Designing a minibinder against a DUF4265 protein

The target is the DUF4265 domain-containing protein from Ramlibacter sp. WS9.

Target sequence: MTCQSTRTHNSRLRLRRSCWWSGHLHVRHQAGLVETTNLTFALAVDDGWPPVAAEGLPCRPVADGFEVLVPPLFVKGLAVGDVIRVKSEVNGQVTEWETLRASANSTVWLMVQGVDLRQELDELRALGCNTSSFPGGQVHSIDVPSSLAIEELESRLDGKYSEEQVALAYPVWRRED

Starting binder sequence: MRRERLTQEEAYRYFRDTLNFEPLDTTPYIYERPGYRITVIVTIDRETGSVEVEIYEEELPER

All structures and changes in binding here are computed, not measured.

1. Q: This variant has asparagine in place of Tyr12, lysine in place of Arg16, leucine in place of Ile30 and aspartate in place of Glu57. Helical Tyr12 lies against the target's Trp49, Pro50, Lys76 and Trp109, and Arg16 pairs with its Asp47. Ile30 bonds to the target through the backbone, while Glu57 only grazes it. Does the variant still hold on as well? A: No, predicted binding is far weaker, and no reliable complex emerges. Losing the ring between two target tryptophans is a plausible cause, though not an isolated one.

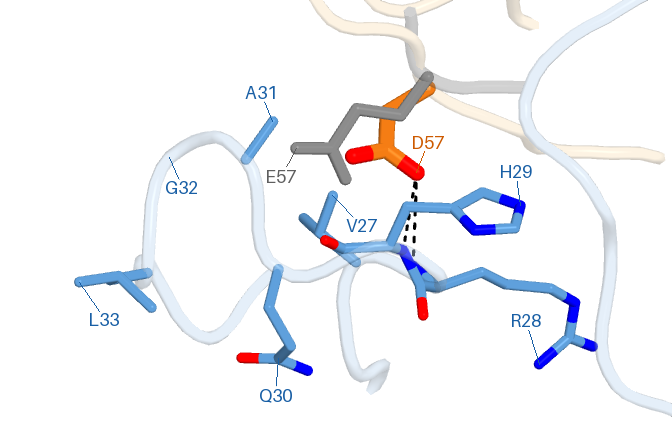
Aspartate in place of Glu57 near the target's Val27 and Leu33, with the old side chain gray, the new one orange and target residues blue. Here and below, any dashes link polar atoms that lie close in one sampled model; a bond that most other predictions lack is treated as absent in the text.

2. Q: Is binding preserved with glutamate in place of Tyr12, at that tryptophan patch, and isoleucine in place of Val53, which rests on the target's Asn38? A: No, it is predicted to fall. Glu12 forms a salt bridge with the target's Lys76 but loses its Pro50 and Phe74, while Ile53 adds its Thr40. The charge pair probably cannot make up for the aromatic packing.

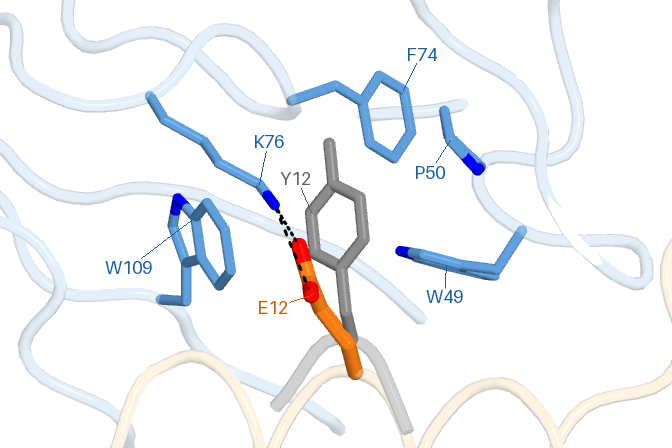
Glutamate in place of Tyr12, with the target's Trp49, Lys76 and Trp109.

3. Q: Arg5 pairs with the target's Glu154, and Tyr31 covers its Pro58, Val70 and Ser132 while hydrogen-bonding to its Gly56 backbone. Arg33 and Val42 make scant contact. Would isoleucine in place of Arg5, leucine in place of Tyr31, tyrosine in place of Arg33 and isoleucine in place of Val42 disrupt binding? A: Yes, severely in the prediction, which finds no dependable arrangement. Isoleucine and leucine cannot supply the polar bonds of Arg5 and Tyr31, which may explain it.

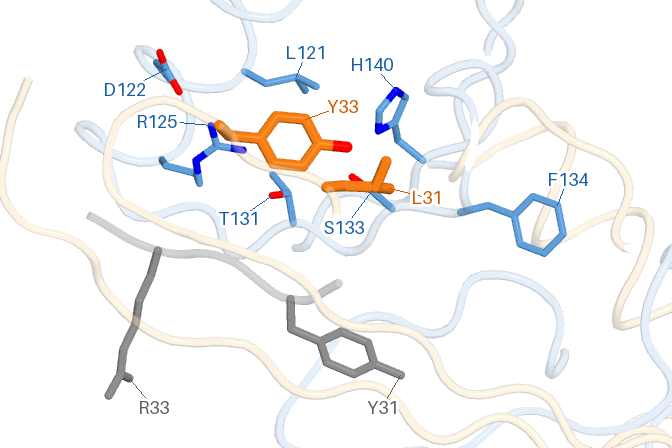
Leucine in place of Tyr31 and tyrosine in place of Arg33, overlaid on the earlier pose near the target's Arg125, Thr131 and Ser133.

4. Q: Here phenylalanine stands in place of Glu9, valine in place of Thr27, aspartate in place of Tyr29 and isoleucine in place of the peripheral Val42. Glu9 pairs with the target's Lys76, Thr27 meets its Val52, Phe134 and Pro135, and Tyr29 its Glu55, Leu73 and Phe74. Does the binder hold on as before? A: No, its modelled grip is much poorer, with no trustworthy placement. Aspartate at 29 is a suspect, since it would bring a negative charge to a largely oily site beside a target glutamate.

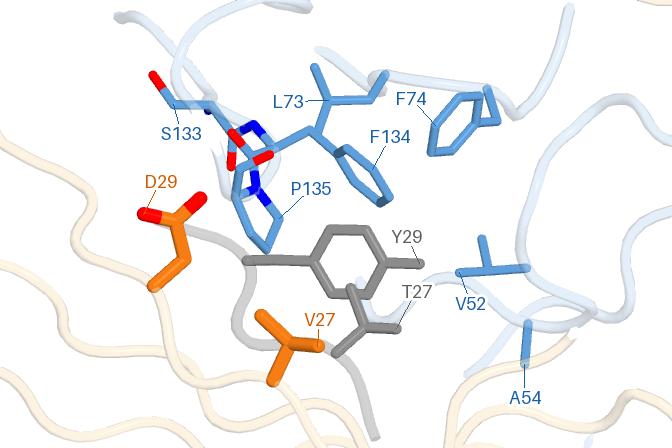
Aspartate in place of Tyr29 and valine in place of Thr27, overlaid on the earlier pose by the target's Val52, Phe74 and Phe134.

5. Q: Phe15, on the helix, contacts the target's Trp49, Trp109 and Met111, whereas Arg33 merely brushes its Arg125 and Asn130. Is binding preserved with lysine in place of Phe15 and isoleucine in place of Arg33? A: No, computed binding is reduced. Ile33 settles on the target's Asn130, but Lys15 keeps only its Met111. A charged group likely suits this hydrophobic patch poorly.

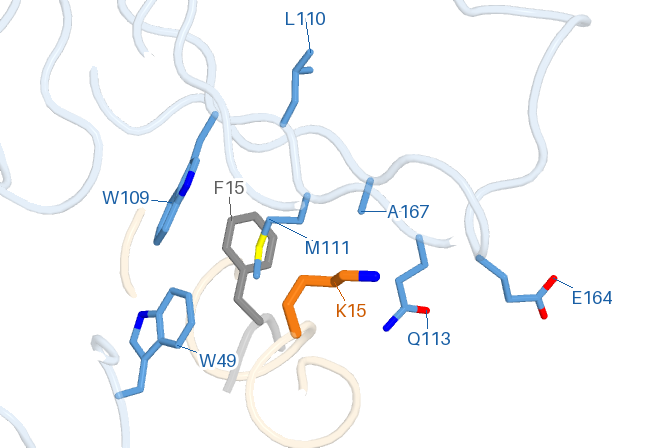
Lysine in place of Phe15, with the target's Trp49, Trp109 and Met111.

6. Q: Arg3 pairs with the target's Asp158 and hydrogen-bonds to several backbone groups nearby. Tyr12 sits at the tryptophan patch, Val53 on the target's Asn38, and Glu59 has no lasting contact. Would leucine in place of Arg3, tryptophan in place of Tyr12, threonine in place of Val53 and aspartate in place of Glu59 disrupt binding? A: Yes, it is predicted to weaken. Trp12 and Thr53 keep similar neighbours. Leu3 packs against the target's Leu157, Val166 and Leu168, but gives up the salt bridge and most of the hydrogen bonds, probably a poor trade.

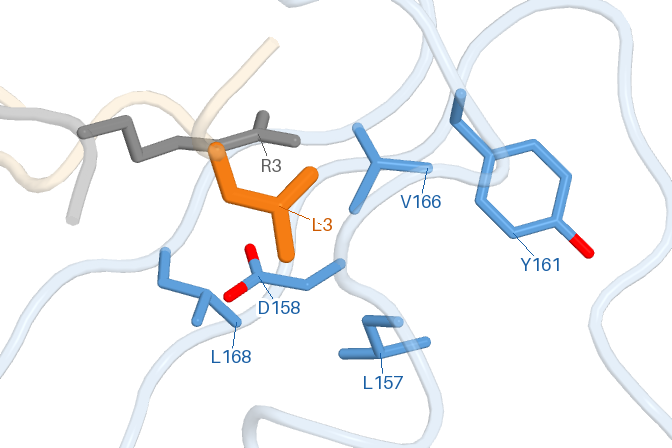
Leucine in place of Arg3 by the target's Leu157, Asp158 and Val166, with the old binder overlaid on the new pose.

7. Q: This variant has phenylalanine in place of both Arg16 and Tyr29, arginine in place of Tyr31 and tryptophan in place of Glu58. Arg16 pairs with the target's Asp47, the tyrosines hydrogen-bond to its backbone at Ala54 and Gly56, and Glu58 has no regular partner. Does it hold on as well? A: No, it is expected to bind far less well, and its position is uncertain. Three well-connected side chains change together, so none can be singled out.

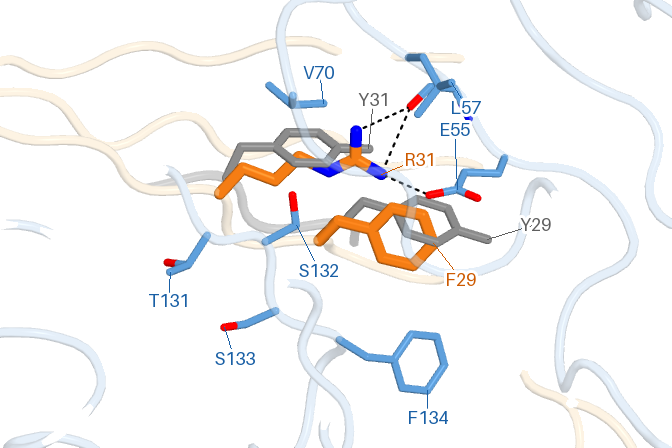
Arginine in place of Tyr31 and phenylalanine in place of Tyr29, near the target's Glu55, Gly56 and Val70.

8. Q: Tyr14 touches the target's Met111 and Ala167, and Val40 its Pro58. In the binder's loop, Glu22 grazes the target's Pro51, while Leu24 bonds to that proline's backbone and meets its Val52 and Phe134. Is binding preserved with phenylalanine in place of both Tyr14 and Val40, lysine in place of Glu22 and isoleucine in place of Leu24? A: No, the predicted loss is large, with no convincing complex. Extra bulk at 40 or altered branching at 24 could spoil the fit, but the cause is unresolved.

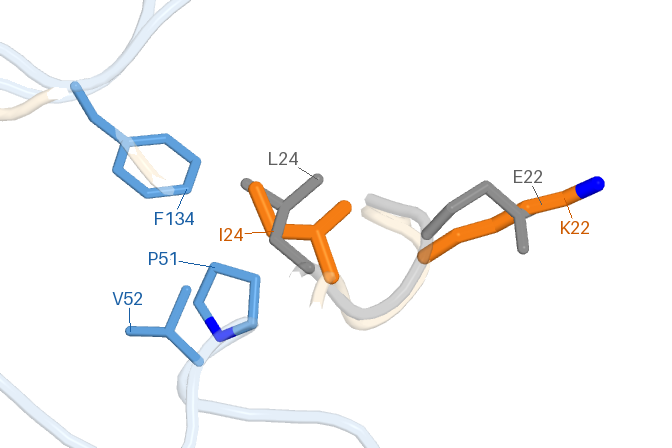
Isoleucine in place of Leu24 and lysine in place of Glu22, near the target's Pro51, Val52 and Phe134.

9. Q: Glu4 brushes the target's Glu163, Phe15 sits at its tryptophans, Pro34 rests on its Arg125, and Glu62 has no steady partner. Would lysine in place of Glu4, methionine in place of Phe15, and isoleucine in place of both Pro34 and Glu62 disrupt binding? A: No, they enhance predicted binding. Met15 keeps the target's Trp49, Trp109 and Met111 and adds its Val139. Lys4 bonds through the backbone to the target's Glu163, and Ile34 meets its Ala126. A flexible hydrophobic chain at 15 and one less acid near the target's Glu163 may both help, though neither is tested alone. All four replacements carry forward in the best design so far.

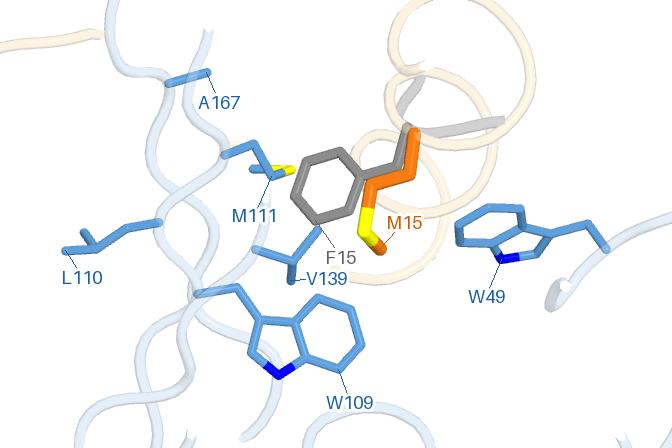
Methionine in place of Phe15, with the target's Trp49, Trp109, Met111 and Val139.

10. Q: Now histidine stands in place of Arg3, tyrosine in place of Leu6, phenylalanine in place of Arg37 and lysine in place of Glu59. Arg3 pairs with the target's Asp158, Leu6 lies on its Leu168 and Ala169, Glu59 touches its Trp21, and Arg37 has no stable contact. Does this hold on as well as the best design so far? A: No, computed binding drops sharply and no clear pose remains. Histidine probably lacks the reach and charge needed at 3, and tyrosine may crowd position 6.

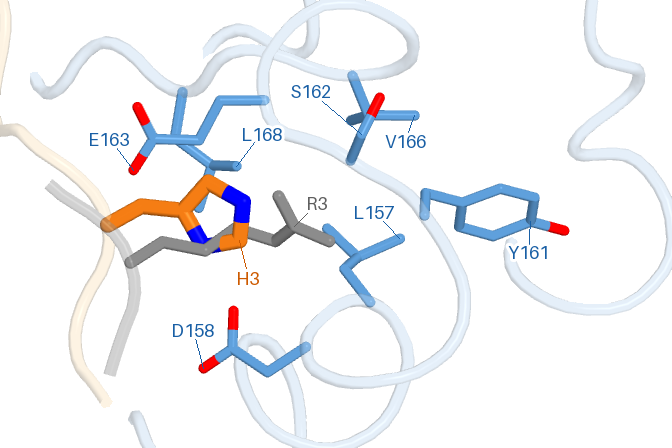
Histidine in place of Arg3, near the target's Asp158, Tyr161 and Val166.

11. Q: Tyr14 now hydrogen-bonds to the target's Gln113, Met15 spans both tryptophans, Leu19 touches the target's Gln113 and Gln138, and Arg33 is marginal. Is binding preserved with phenylalanine in place of Tyr14, isoleucine in place of Met15, tyrosine in place of Leu19 and serine in place of Arg33? A: No, it declines in the model. Phe14 loses the hydrogen bond and Ile15 no longer reaches the target's Trp109. These losses seem to outweigh a new bond from Tyr19 to the target's Val112 backbone.

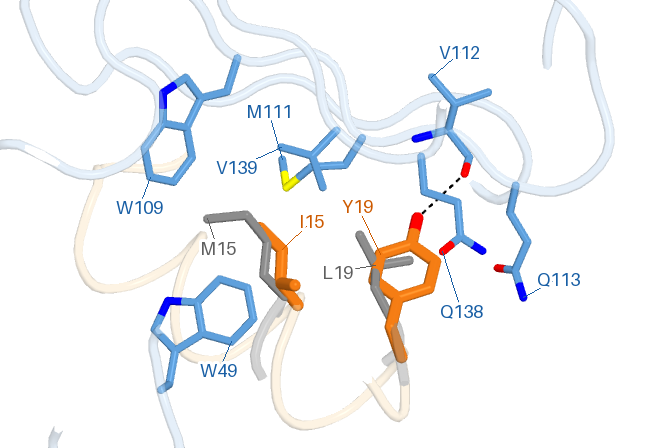
Isoleucine in place of Met15 and tyrosine in place of Leu19, with the target's Trp109, Val112 and Gln138.

12. Q: On the binder's first strand, Tyr29 bonds to the target's Ala54 and contacts its Glu55, Leu73, Phe74 and Phe134, while Ile30 pairs backbones with its Ser133. Would histidine in place of Tyr29 and asparagine in place of Ile30 disrupt binding? A: Yes, greatly, by prediction. Asn30 keeps the backbone pairing, but His29 loses the hydrogen bond and both target phenylalanines. The smaller ring probably underfills the site, and asparagine may also destabilize the strand.

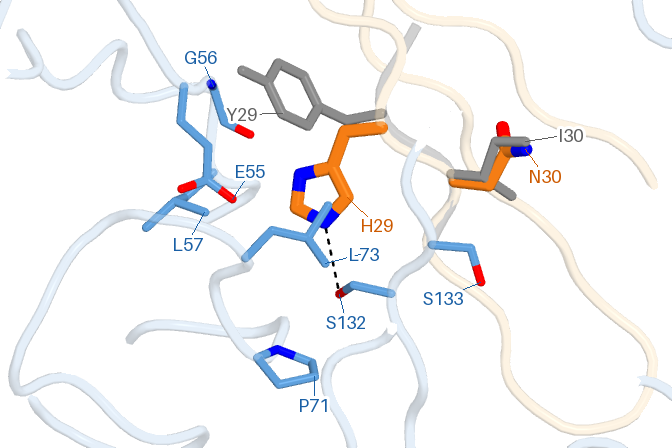
Histidine in place of Tyr29 and asparagine in place of Ile30, with the target's Glu55, Leu73 and Ser133.

13. Q: This variant has glutamine in place of Leu19, isoleucine in place of Pro28, arginine in place of Glu32 and serine in place of Arg63. Leu19 touches two target glutamines and Pro28 the target's Pro135, while Glu32 and Arg63 pair with its Arg125 and Asp122. Does it still hold on as well? A: No, it is predicted to hold less well. The binder shifts, Gln19 and Ile28 make little contact, and both salt bridges vanish. Arg32 now sits beside the target's Arg125, where like charges probably repel.

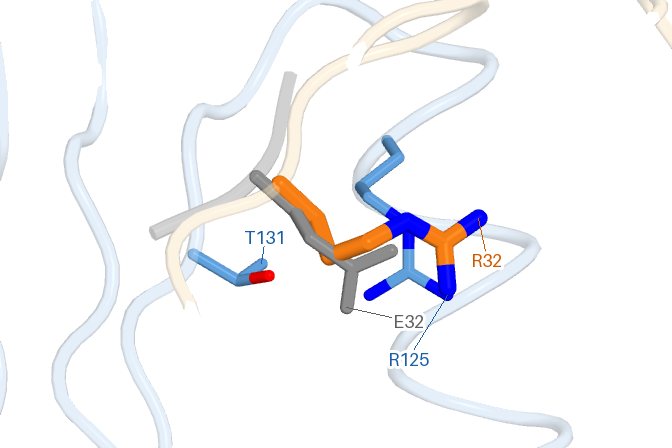
Arginine in place of Glu32 by the target's Arg125 and Thr131, with the old binder overlaid on the new pose.

14. Q: Leu24 bonds to the target's Pro51 backbone and touches its Val52, and Arg33 skims the surface near its Asn130. Is binding preserved with phenylalanine in place of Leu24 and leucine in place of Arg33? A: No, modelled binding is much reduced. Phe24 keeps those contacts and adds the target's Phe134, and Leu33 rests on its Asn130. These gains leave the large drop unexplained.

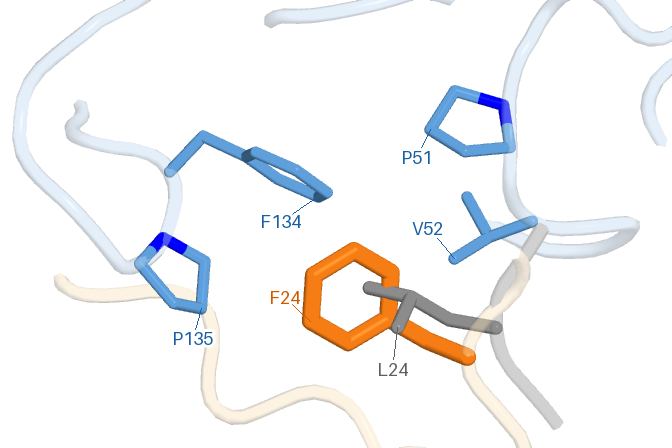
Phenylalanine in place of Leu24, with the target's Pro51, Val52 and Phe134.

15. Q: Pro23 just reaches the target's Pro51, and Val53 lies on its Asn38. Would leucine in place of Pro23 and isoleucine in place of Val53 disrupt binding? A: Yes, weaker binding is predicted. Leu23 packs against the target's Pro51, but Ile53 makes only glancing contact, and the binder's Thr48 and Val51 each lose a partner. The larger side chain at 53 may unsettle that strand.

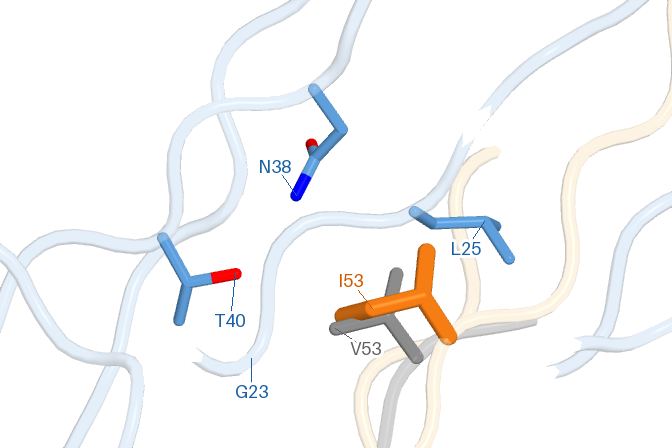
Isoleucine in place of Val53, near the target's Asn38 and Thr40.

16. Q: Arg3 makes its network of polar bonds around the target's Asp158, and Met15 contacts four hydrophobic target residues. With phenylalanine in place of Arg3 and threonine in place of Met15, does the binder hold on as before? A: No, its predicted hold is far weaker. Phe3 packs in the same area without the polar bonds, and Thr15 retains only the target's Trp49. Threonine is probably too short, so both replacements may contribute.

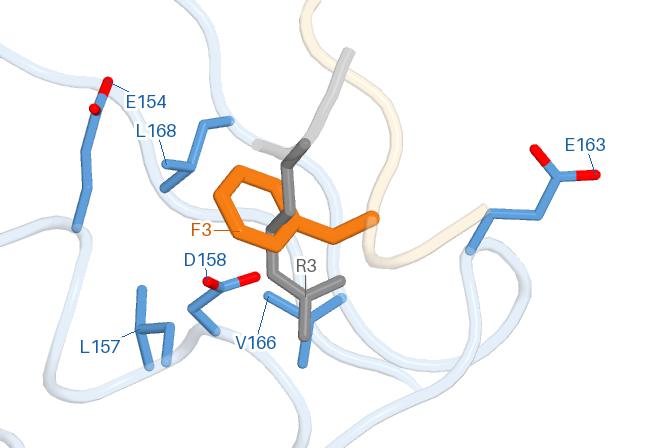
Phenylalanine in place of Arg3 by the target's Leu157, Asp158 and Leu168, with the old binder overlaid on the new pose.

17. Q: Tyr29 occupies the site by the target's Glu55, Leu73 and Phe74, while Glu58 only grazes its Arg12 and Leu13. Is binding preserved with glutamate in place of Tyr29 and alanine in place of Glu58? A: No, computed binding falls steeply, and the binder cannot be placed reliably. Position 29 is the likelier cause, since every variant lacking that tyrosine has fared much worse.

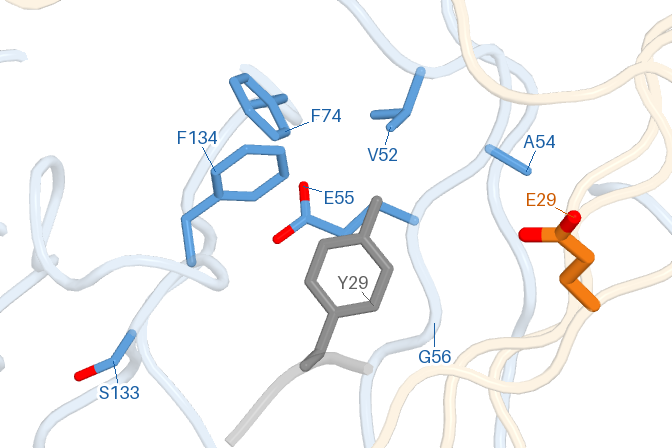
Glutamate in place of Tyr29, overlaid on the earlier pose near the target's Ala54, Glu55 and Phe74.

18. Q: Tyr12 contacts the target's Trp49, Lys76 and Trp109 and hydrogen-bonds to its Phe74 backbone, while Pro23 hardly meets its Pro51. Would phenylalanine in place of both Tyr12 and Pro23 disrupt binding? A: No, predicted binding improves. Phe12 trades the hydrogen bond for packing on the target's Phe74, and Phe23 spreads across its Val45, Pro51 and Val52. Broader hydrophobic contact is the likely reason, though the credit cannot be divided. Both replacements are kept.

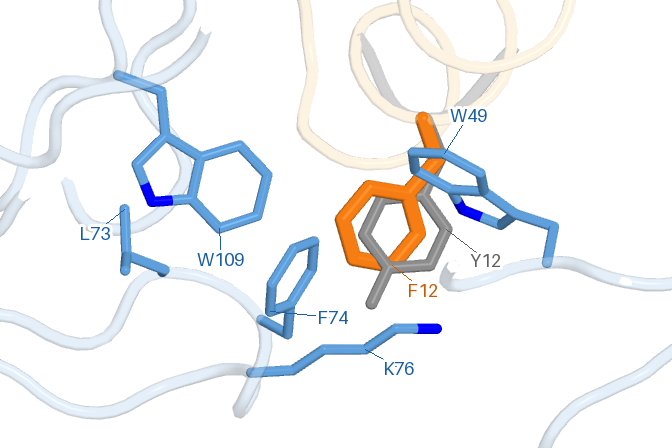
Phenylalanine in place of Tyr12, with the target's Trp49, Phe74, Lys76 and Trp109.

The best design overall combines the replacements from variants 9 and 18: Lys4, Phe12, Met15, Phe23, Ile34 and Ile62. It is predicted to bind far better than the starting design, with a confidently modelled interface.

Final binder sequence: MRRKRLTQEEAFRYMRDTLNFEFLDTTPYIYERIGYRITVIVTIDRETGSVEVEIYEEELPIR

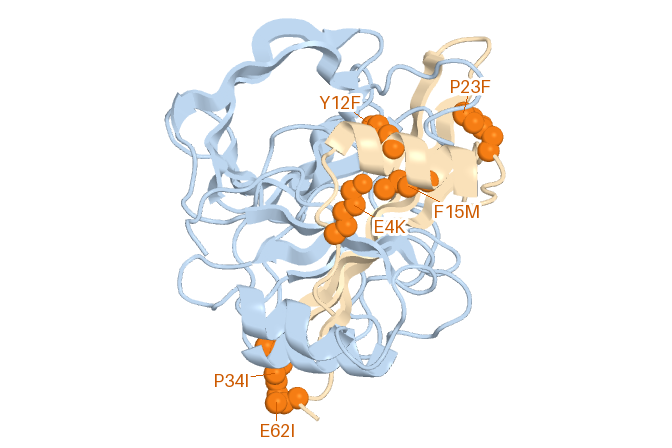
The whole final complex, with the target pale blue, the binder pale orange and side chains that differ from the start as orange spheres.

Q: What does this target want from a binder? A: The predictions favor hydrophobic side chains over the target's Trp49, Trp109 and Met111, with phenylalanine at binder position 12 and methionine at 15. In the following loop, Phe21, Phe23 and Leu24 extend that cover around the target's Pro51. The binder's first strand is best left with tyrosines at 29 and 31, which combine packing with hydrogen bonds, and with its backbone paired to the target's Thr131 and Ser133.

The predictions also favor keeping complementary charges: binder Arg3 with target Asp158, Arg5 with Glu154, Arg16 with Asp47, and Glu32 with Arg125. They argue against charged or small polar residues at binder positions 12, 15 and 29, against trading Arg3 for hydrophobic packing, and against a positive charge at 32. Added contact alone is no guarantee, as the variant with Phe24 shows. Because replacements always come in groups, each single-position preference remains an inference.